Biochemist: The target is a NinB family protein from Xanthomonadales, possibly a single domain of it: MKLATESDRTRFIAFVQGQPLPLDVDCKPWRKSRSNDQNAMLWAMYAPLAEHMGYDAEDVHEWMCGHFWGWKDIKVPKTPRNPEGLASVPMRSTTRDENGKRNVIDKATFSKFVEMVDRVAAQAGVFIPMREAA

The binder is a nanobody, starting as: QVQLVESGGGLVQAGGSLRLSCAASGFNFAFDIMGWYRQAPGKQRELVAAIMALSNTEYADFVEGRFTISRGNAKNTVYLQMNSLSVEDTAVYYCATLVPGAGGRALRYWGQGTQVTVSS

Folding the sequences together gives this model.
């Protein structure tokens, strides 16, 4: 996590205050990292989340899309675990609109999506270290 | 198995307050989304408030700052504090959760509901 602003510092302090002791913390001056592909970075962020949640990375991605855009209900076959035959899917994804048609979100929206993923990971106690660009 | 049990409903005078509670079990609470919905007679069920893993909250426009959703310390309990109640708030209030499922799907589970009746 990069602490670039006073708001970032405040958020990090609150995170640390919420952690059980003993706690091991390592802080160092930030240096600019280079990334070849923001999408590759996003999917690398899913790896520790997927391990923590007990799902694969694709399921984590769908869950994050639903967190960001909300969900819509669909009818599915009834089962003992789902007797009402209802499930929810994300309203849209990073690459498909509400109708399932290809529609890739812009860079500004993608950045907000990544920030949301980072915040969810931090709150769940899943820390994603800064990656150096290749 | 997922179970949601609401409590705290009842009869209250207009301008009064109620606190609804929802006790949840049977799923992983790490990334769930819990919320409150309501359904008045002859109307469709509508979202009242939702709370996410980050304690981020969302409220329906009709709440107008009167209700507050929160999680208990154990995170398996969700509360709805309802203040300044009016007759239009009379409904059955349902606790709901959205949990991850396989194949990119999420499953929504509902409680049995608790009646809130506001008299004038």
């Amino acid at each position: 996590m990069k602490l670039a602003t006073e708001s970032d510092r405040t958020r990090f302090i609150a995170f640390v205050q919420g952690q059980p002791l003993p706690l091991d913390v390592d802080c160092k001056p930030w240096r600019k990292s280079r990334s070849n592909d923001q999408n590759a970075m996003l999917w690398a962020m899913y790896a520790p989340l997927a391990e923590h949640m007990g799902y694969d990375a694709e399921d984590v991605h769908e869950w994050m899309c639903g967190h960001f855009w909300g969900w819509k209900d669909i009818k599915v076959p009834k089962t003992p675990r789902n007797p009402e035959g209802l499930a929810s899917v994300p309203m849209r994804s990073t690459t498909r609109d509400e109708n399932g048609k290809r529609n890739v979100i812009d860079k500004a929206t993608f950045s907000k999506f990544v920030e949301m993923v980072d915040r969810v990971a931090a709150q769940a106690g899943v820390f994603i270290p800064m990656r150096e660009a290749a | 198995q997922v179970q949601l049990v609401e409590s705290g409903g009842g009869l209250v005078q207009a301008g009064g307050s109620l606190r609804l509670s929802c006790a949840a079990s049977g799923f992983n609470f790490a990334f769930d989304i819990m919320g409150w919905y309501r359904q008045a007679p002859g109307k469709q069920r509508e979202l009242v408030a939702a709370i996410m893993a980050l304690s981020n909250t969302e409220y329906a426009d009709f709440v107008e700052g009167r209700f507050t959703i929160s999680r208990g310390n154990a995170k398996n309990t969700v509360y709805l504090q309802m203040n300044s109640l009016s007759v239009e708030d009379t409904a059955v209030y349902y606790c709901a959760t959205l949990v991850p499922g396989a194949g990119g799907r999420a499953l929504r589970y509902w409680g049995q509901g608790t009646q809130v009746t506001v008299s004038s």

What is the site like?

Structural biologist: It spans helices, strands and loops, mixing hydrophobic and polar side chains. Every structure and outcome here is computed, not measured in an assay. Numbering is sequential along each chain, with no antibody scheme.

Biochemist: The start is our working design. Is S55D, in CDR2, an improvement?

Structural biologist: The start has no reliable pose, so its contacts are unknown. The mutant is predicted to be on par and is not kept. D55 only grazes target Q123, perhaps too lightly to matter.

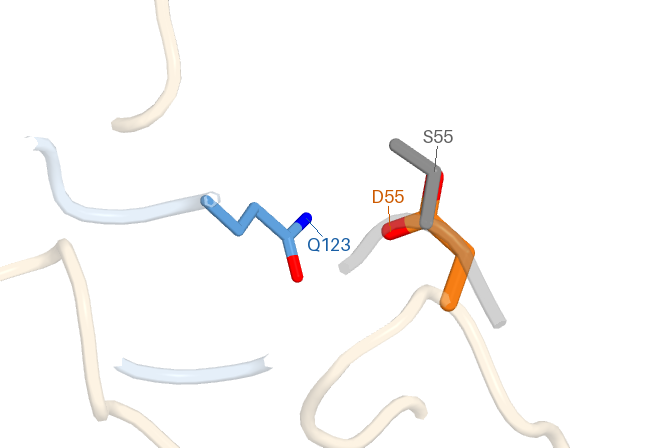
S55D is shown near target Q123, with the old side chain gray, the new one orange and target residues blue. The close-ups each come from a single predicted structure, whose polar contacts are dashed; the text follows the consensus of the predictions, so the two can differ.

Biochemist: How does A53Y, also in CDR2, affect the thermodynamic favourability of binding?

Structural biologist: It is predicted to be essentially unaffected, so alanine stays. The pose remains too uncertain to locate the larger ring.

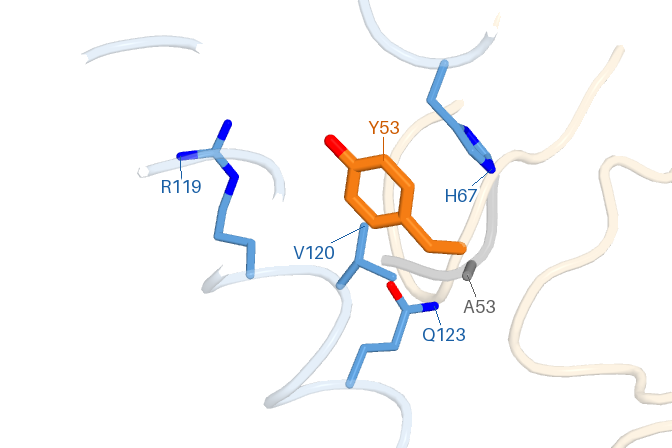
A53Y is shown with target H67, R119, V120 and Q123.

Biochemist: Does P100F, in CDR3, make a tighter or looser binder?

Structural biologist: Looser, by prediction. Proline's rigidity may help shape the loop, but neither design offers dependable contacts to explain this.

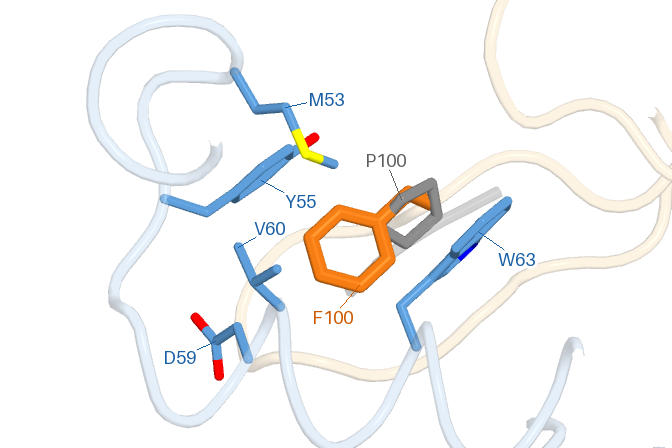
P100F is shown with target M53, Y55, D59 and W63.

Biochemist: Will A106W let CDR3 engage the target more strongly?

Structural biologist: No, less strongly in the model. The pose is still unresolved, though tryptophan may simply be too large.

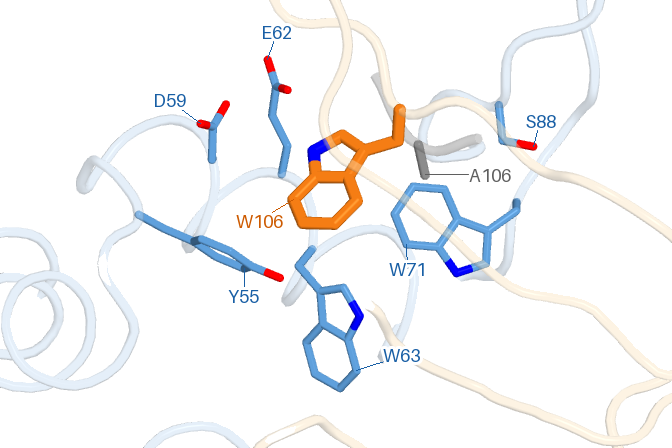
A106W is shown with target W63, W71 and S88.

Biochemist: I'm curious whether A106H leaves the target bound more firmly than the working design does.

Structural biologist: No, less firmly, as predicted, again without a settled pose. Both rings lose to alanine, suggesting limited room.

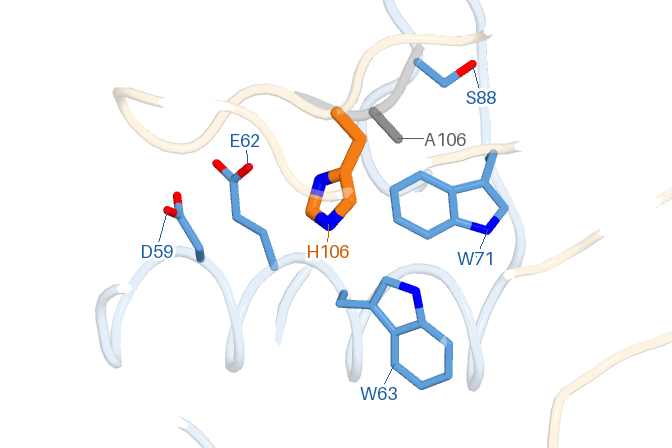
A106H is shown with target E62, W63, W71 and S88.

Biochemist: Back in CDR2, is L54H an improvement?

Structural biologist: No, predicted binding is on par, and leucine stays. There are no trustworthy contacts to explain why a more polar ring is tolerated.

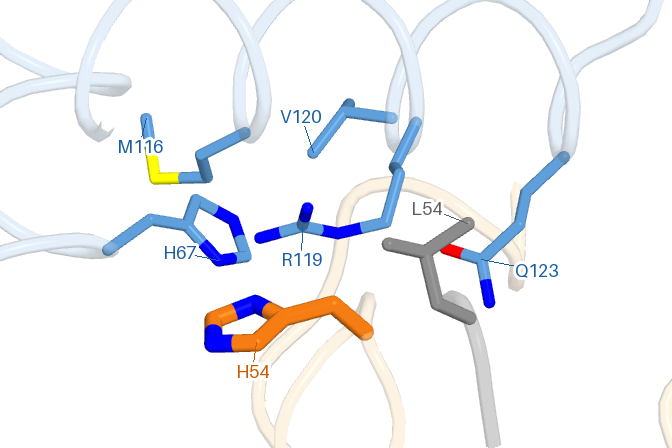
L54H is shown with target H67, R119, V120 and Q123.

Biochemist: What does R108N, in CDR3, do to the favourability of binding?

Structural biologist: It goes down in the calculation. Arginine's charge or reach might matter, but the placement is too uncertain to tell.

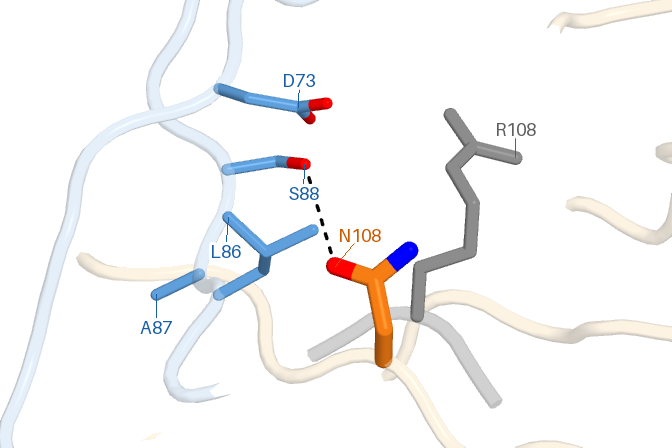
R108N is shown with target D73, L86, A87 and S88.

Biochemist: Is A102R, in the same loop, tighter or looser than the working design?

Structural biologist: A102 has no assignable partners, and the mutant is predicted to be tighter. R102 just brushes target D59. Attraction between opposite charges may help, though so light a contact hardly explains the gain. A102R joins the working design.

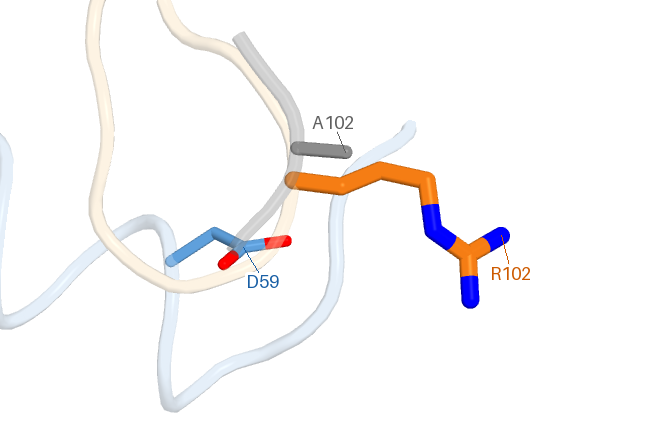
A102R is shown near target D59.

Biochemist: On that background, will L107P in CDR3 engage the target more strongly?

Structural biologist: L107 skims target N82, L86 and A87. With proline, modelled binding is far weaker, and the pose becomes unreliable. Proline restricts the backbone and removes its amide hydrogen, which could distort the loop.

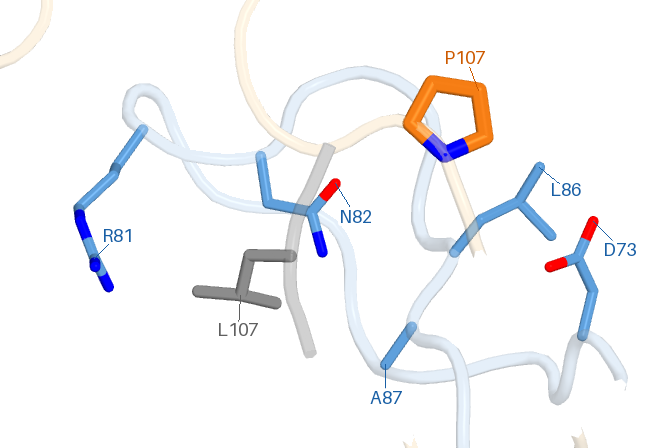
L107P, laid onto the earlier design's pose, is shown with target N82, L86 and A87.

Biochemist: Does V99K, also in CDR3, leave the target held more firmly?

Structural biologist: V99 lightly touches target Y55 and W63. The mutant is expected to hold about as firmly, so valine stays. K99 grazes only W63. Elsewhere, binder R105 gains packing against target V76 while binder F31 loses it against target M64, changes that may cancel.

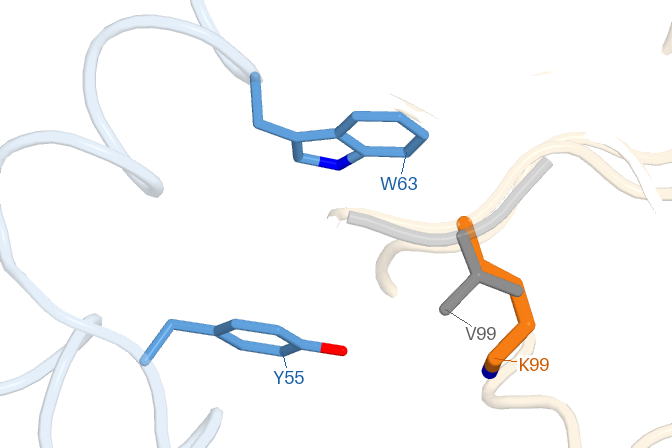
V99K is shown with target Y55 and W63.

Biochemist: Is G104K an improvement on the working design?

Structural biologist: G104, in CDR3, hydrogen-bonds through its backbone to target D59. Lysine is a predicted step backward, with no dependable pose. Although its charge should suit an acidic neighbour, that bond may need a backbone shape that favours glycine.

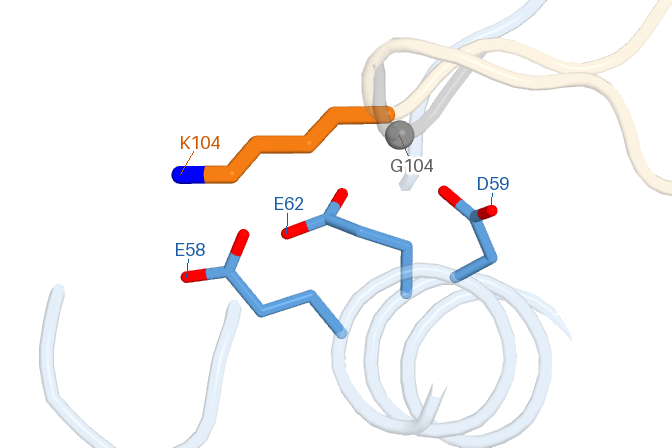
G104K is shown with target E58, D59 and E62.

Biochemist: And how does G104W, replacing that same hydrogen-bonded glycine, affect favourability?

Structural biologist: Computed favourability goes down, and the pose is again uncertain. Two very different large side chains both lose, pointing to a need for smallness or backbone freedom.

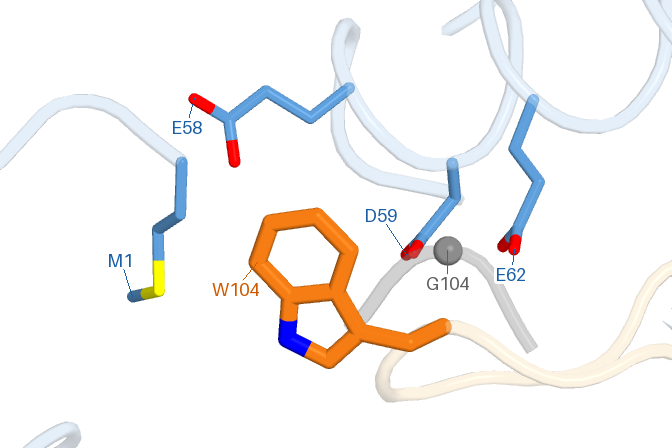
G104W is shown with target M1, E58, D59 and E62.

Biochemist: Does M52D, in CDR2, give a tighter or looser binder?

Structural biologist: M52 rests against target H67. The mutant is modelled as tighter and becomes the working design. D52 still lies against H67, while binder A53 loses a backbone hydrogen bond to target Q123. A carboxylate may suit histidine better than methionine does, though these contacts alone don't explain the gain.

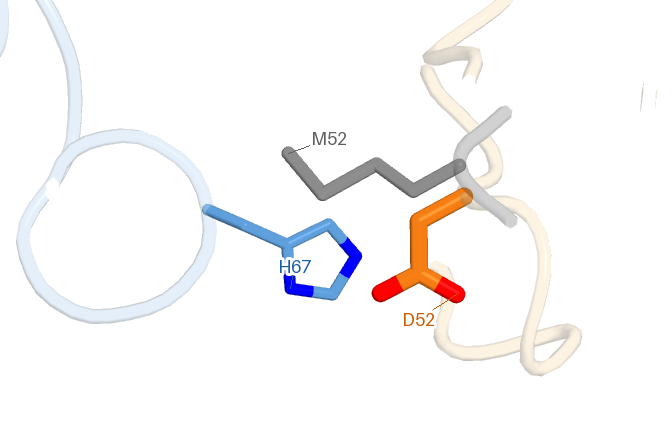
M52D is shown beside target H67.

Biochemist: Will adding L107Y let the binder engage more strongly?

Structural biologist: In the working design, L107 makes only glancing contact with target L86 and A87. The prediction is yes, more strongly, so the mutation is kept. Y107 settles against A87, suggesting that its broad ring covers this strand better, without proline's backbone constraint.

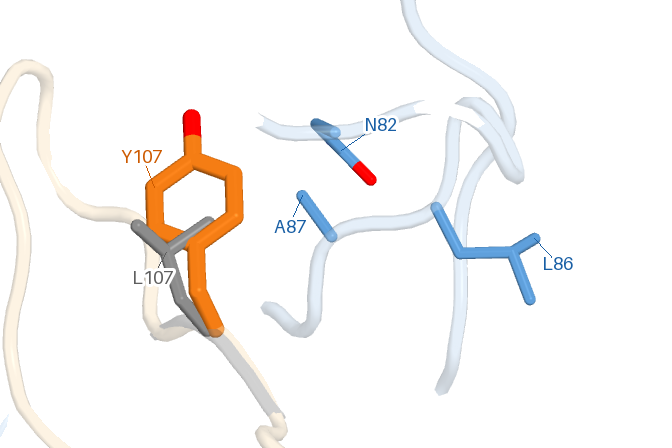
L107Y is shown with target N82, L86 and A87.

Biochemist: I wonder whether N28L, in CDR1, leaves the target bound more firmly.

Structural biologist: N28 hydrogen-bonds to target H52. The mutant is predicted to bind less firmly. L28 packs against target M53, but its side chain cannot hydrogen-bond. Binder I33 and L54 also lose their packing against target W71 and Q123, respectively, and binder D52 loses the hydrogen bond it makes to target H67 in the working design. Asparagine may therefore help align the wider interface.

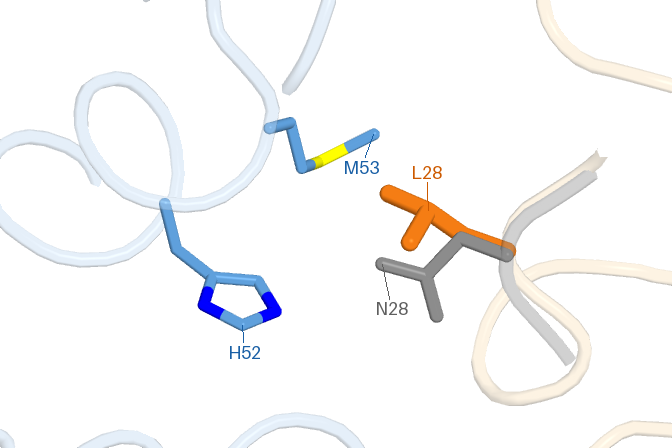
N28L is shown with target H52 and M53.

Biochemist: Which design comes out best overall?

Structural biologist: The one combining A102R, M52D and L107Y. It is predicted to bind far better than the start, with moderate confidence in its interface. Its sequence is: QVQLVESGGGLVQAGGSLRLSCAASGFNFAFDIMGWYRQAPGKQRELVAAIDALSNTEYADFVEGRFTISRGNAKNTVYLQMNSLSVEDTAVYYCATLVPGRGGRAYRYWGQGTQVTVSS

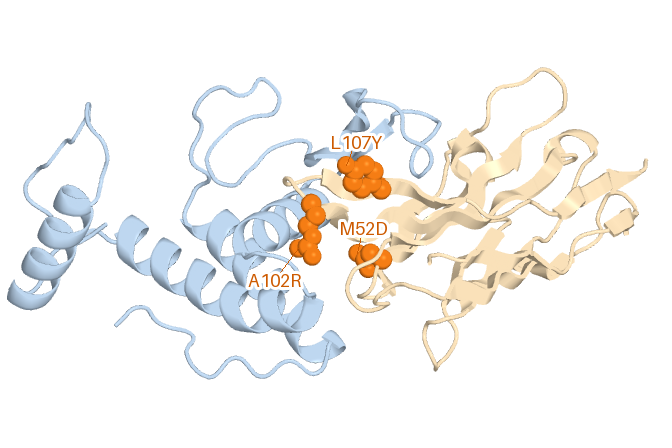
The whole final complex shows the target in pale blue and the binder in pale orange, with the side chains from M52D, A102R and L107Y as orange spheres.

Biochemist: So what does this target want from a binder?

Structural biologist: The predictions favour a hydrophobic centre. Binder F31 lies against target L49, H52, M53, W63, M64 and V120, while binder I33, L98 and A106 cover target W63 and W71. Binder P100 meets target M53, Y55 and W63, and binder L54 meets target H67, R119, V120 and Q123. The roles of F31, I33 and L98 rest on the modelled structure alone, since no mutation tests them.

Around that centre, they favour polar partners: binder N28 hydrogen-bonding to target H52, binder D52 to target H67, and the backbone of binder G103 and G104 to target D59. Binder position 102 suits arginine, which in the final model bonds to the backbone of target G54 and lies against target Y55. Binder position 107 suits an aromatic ring over target A87.

Within the binder, the predictions argue against bulky residues at 104 and 106, proline at 107, phenylalanine at 100, leucine at 28 and asparagine at 108. The mutations tried at 53, 54, 55 and 99 make little predicted difference.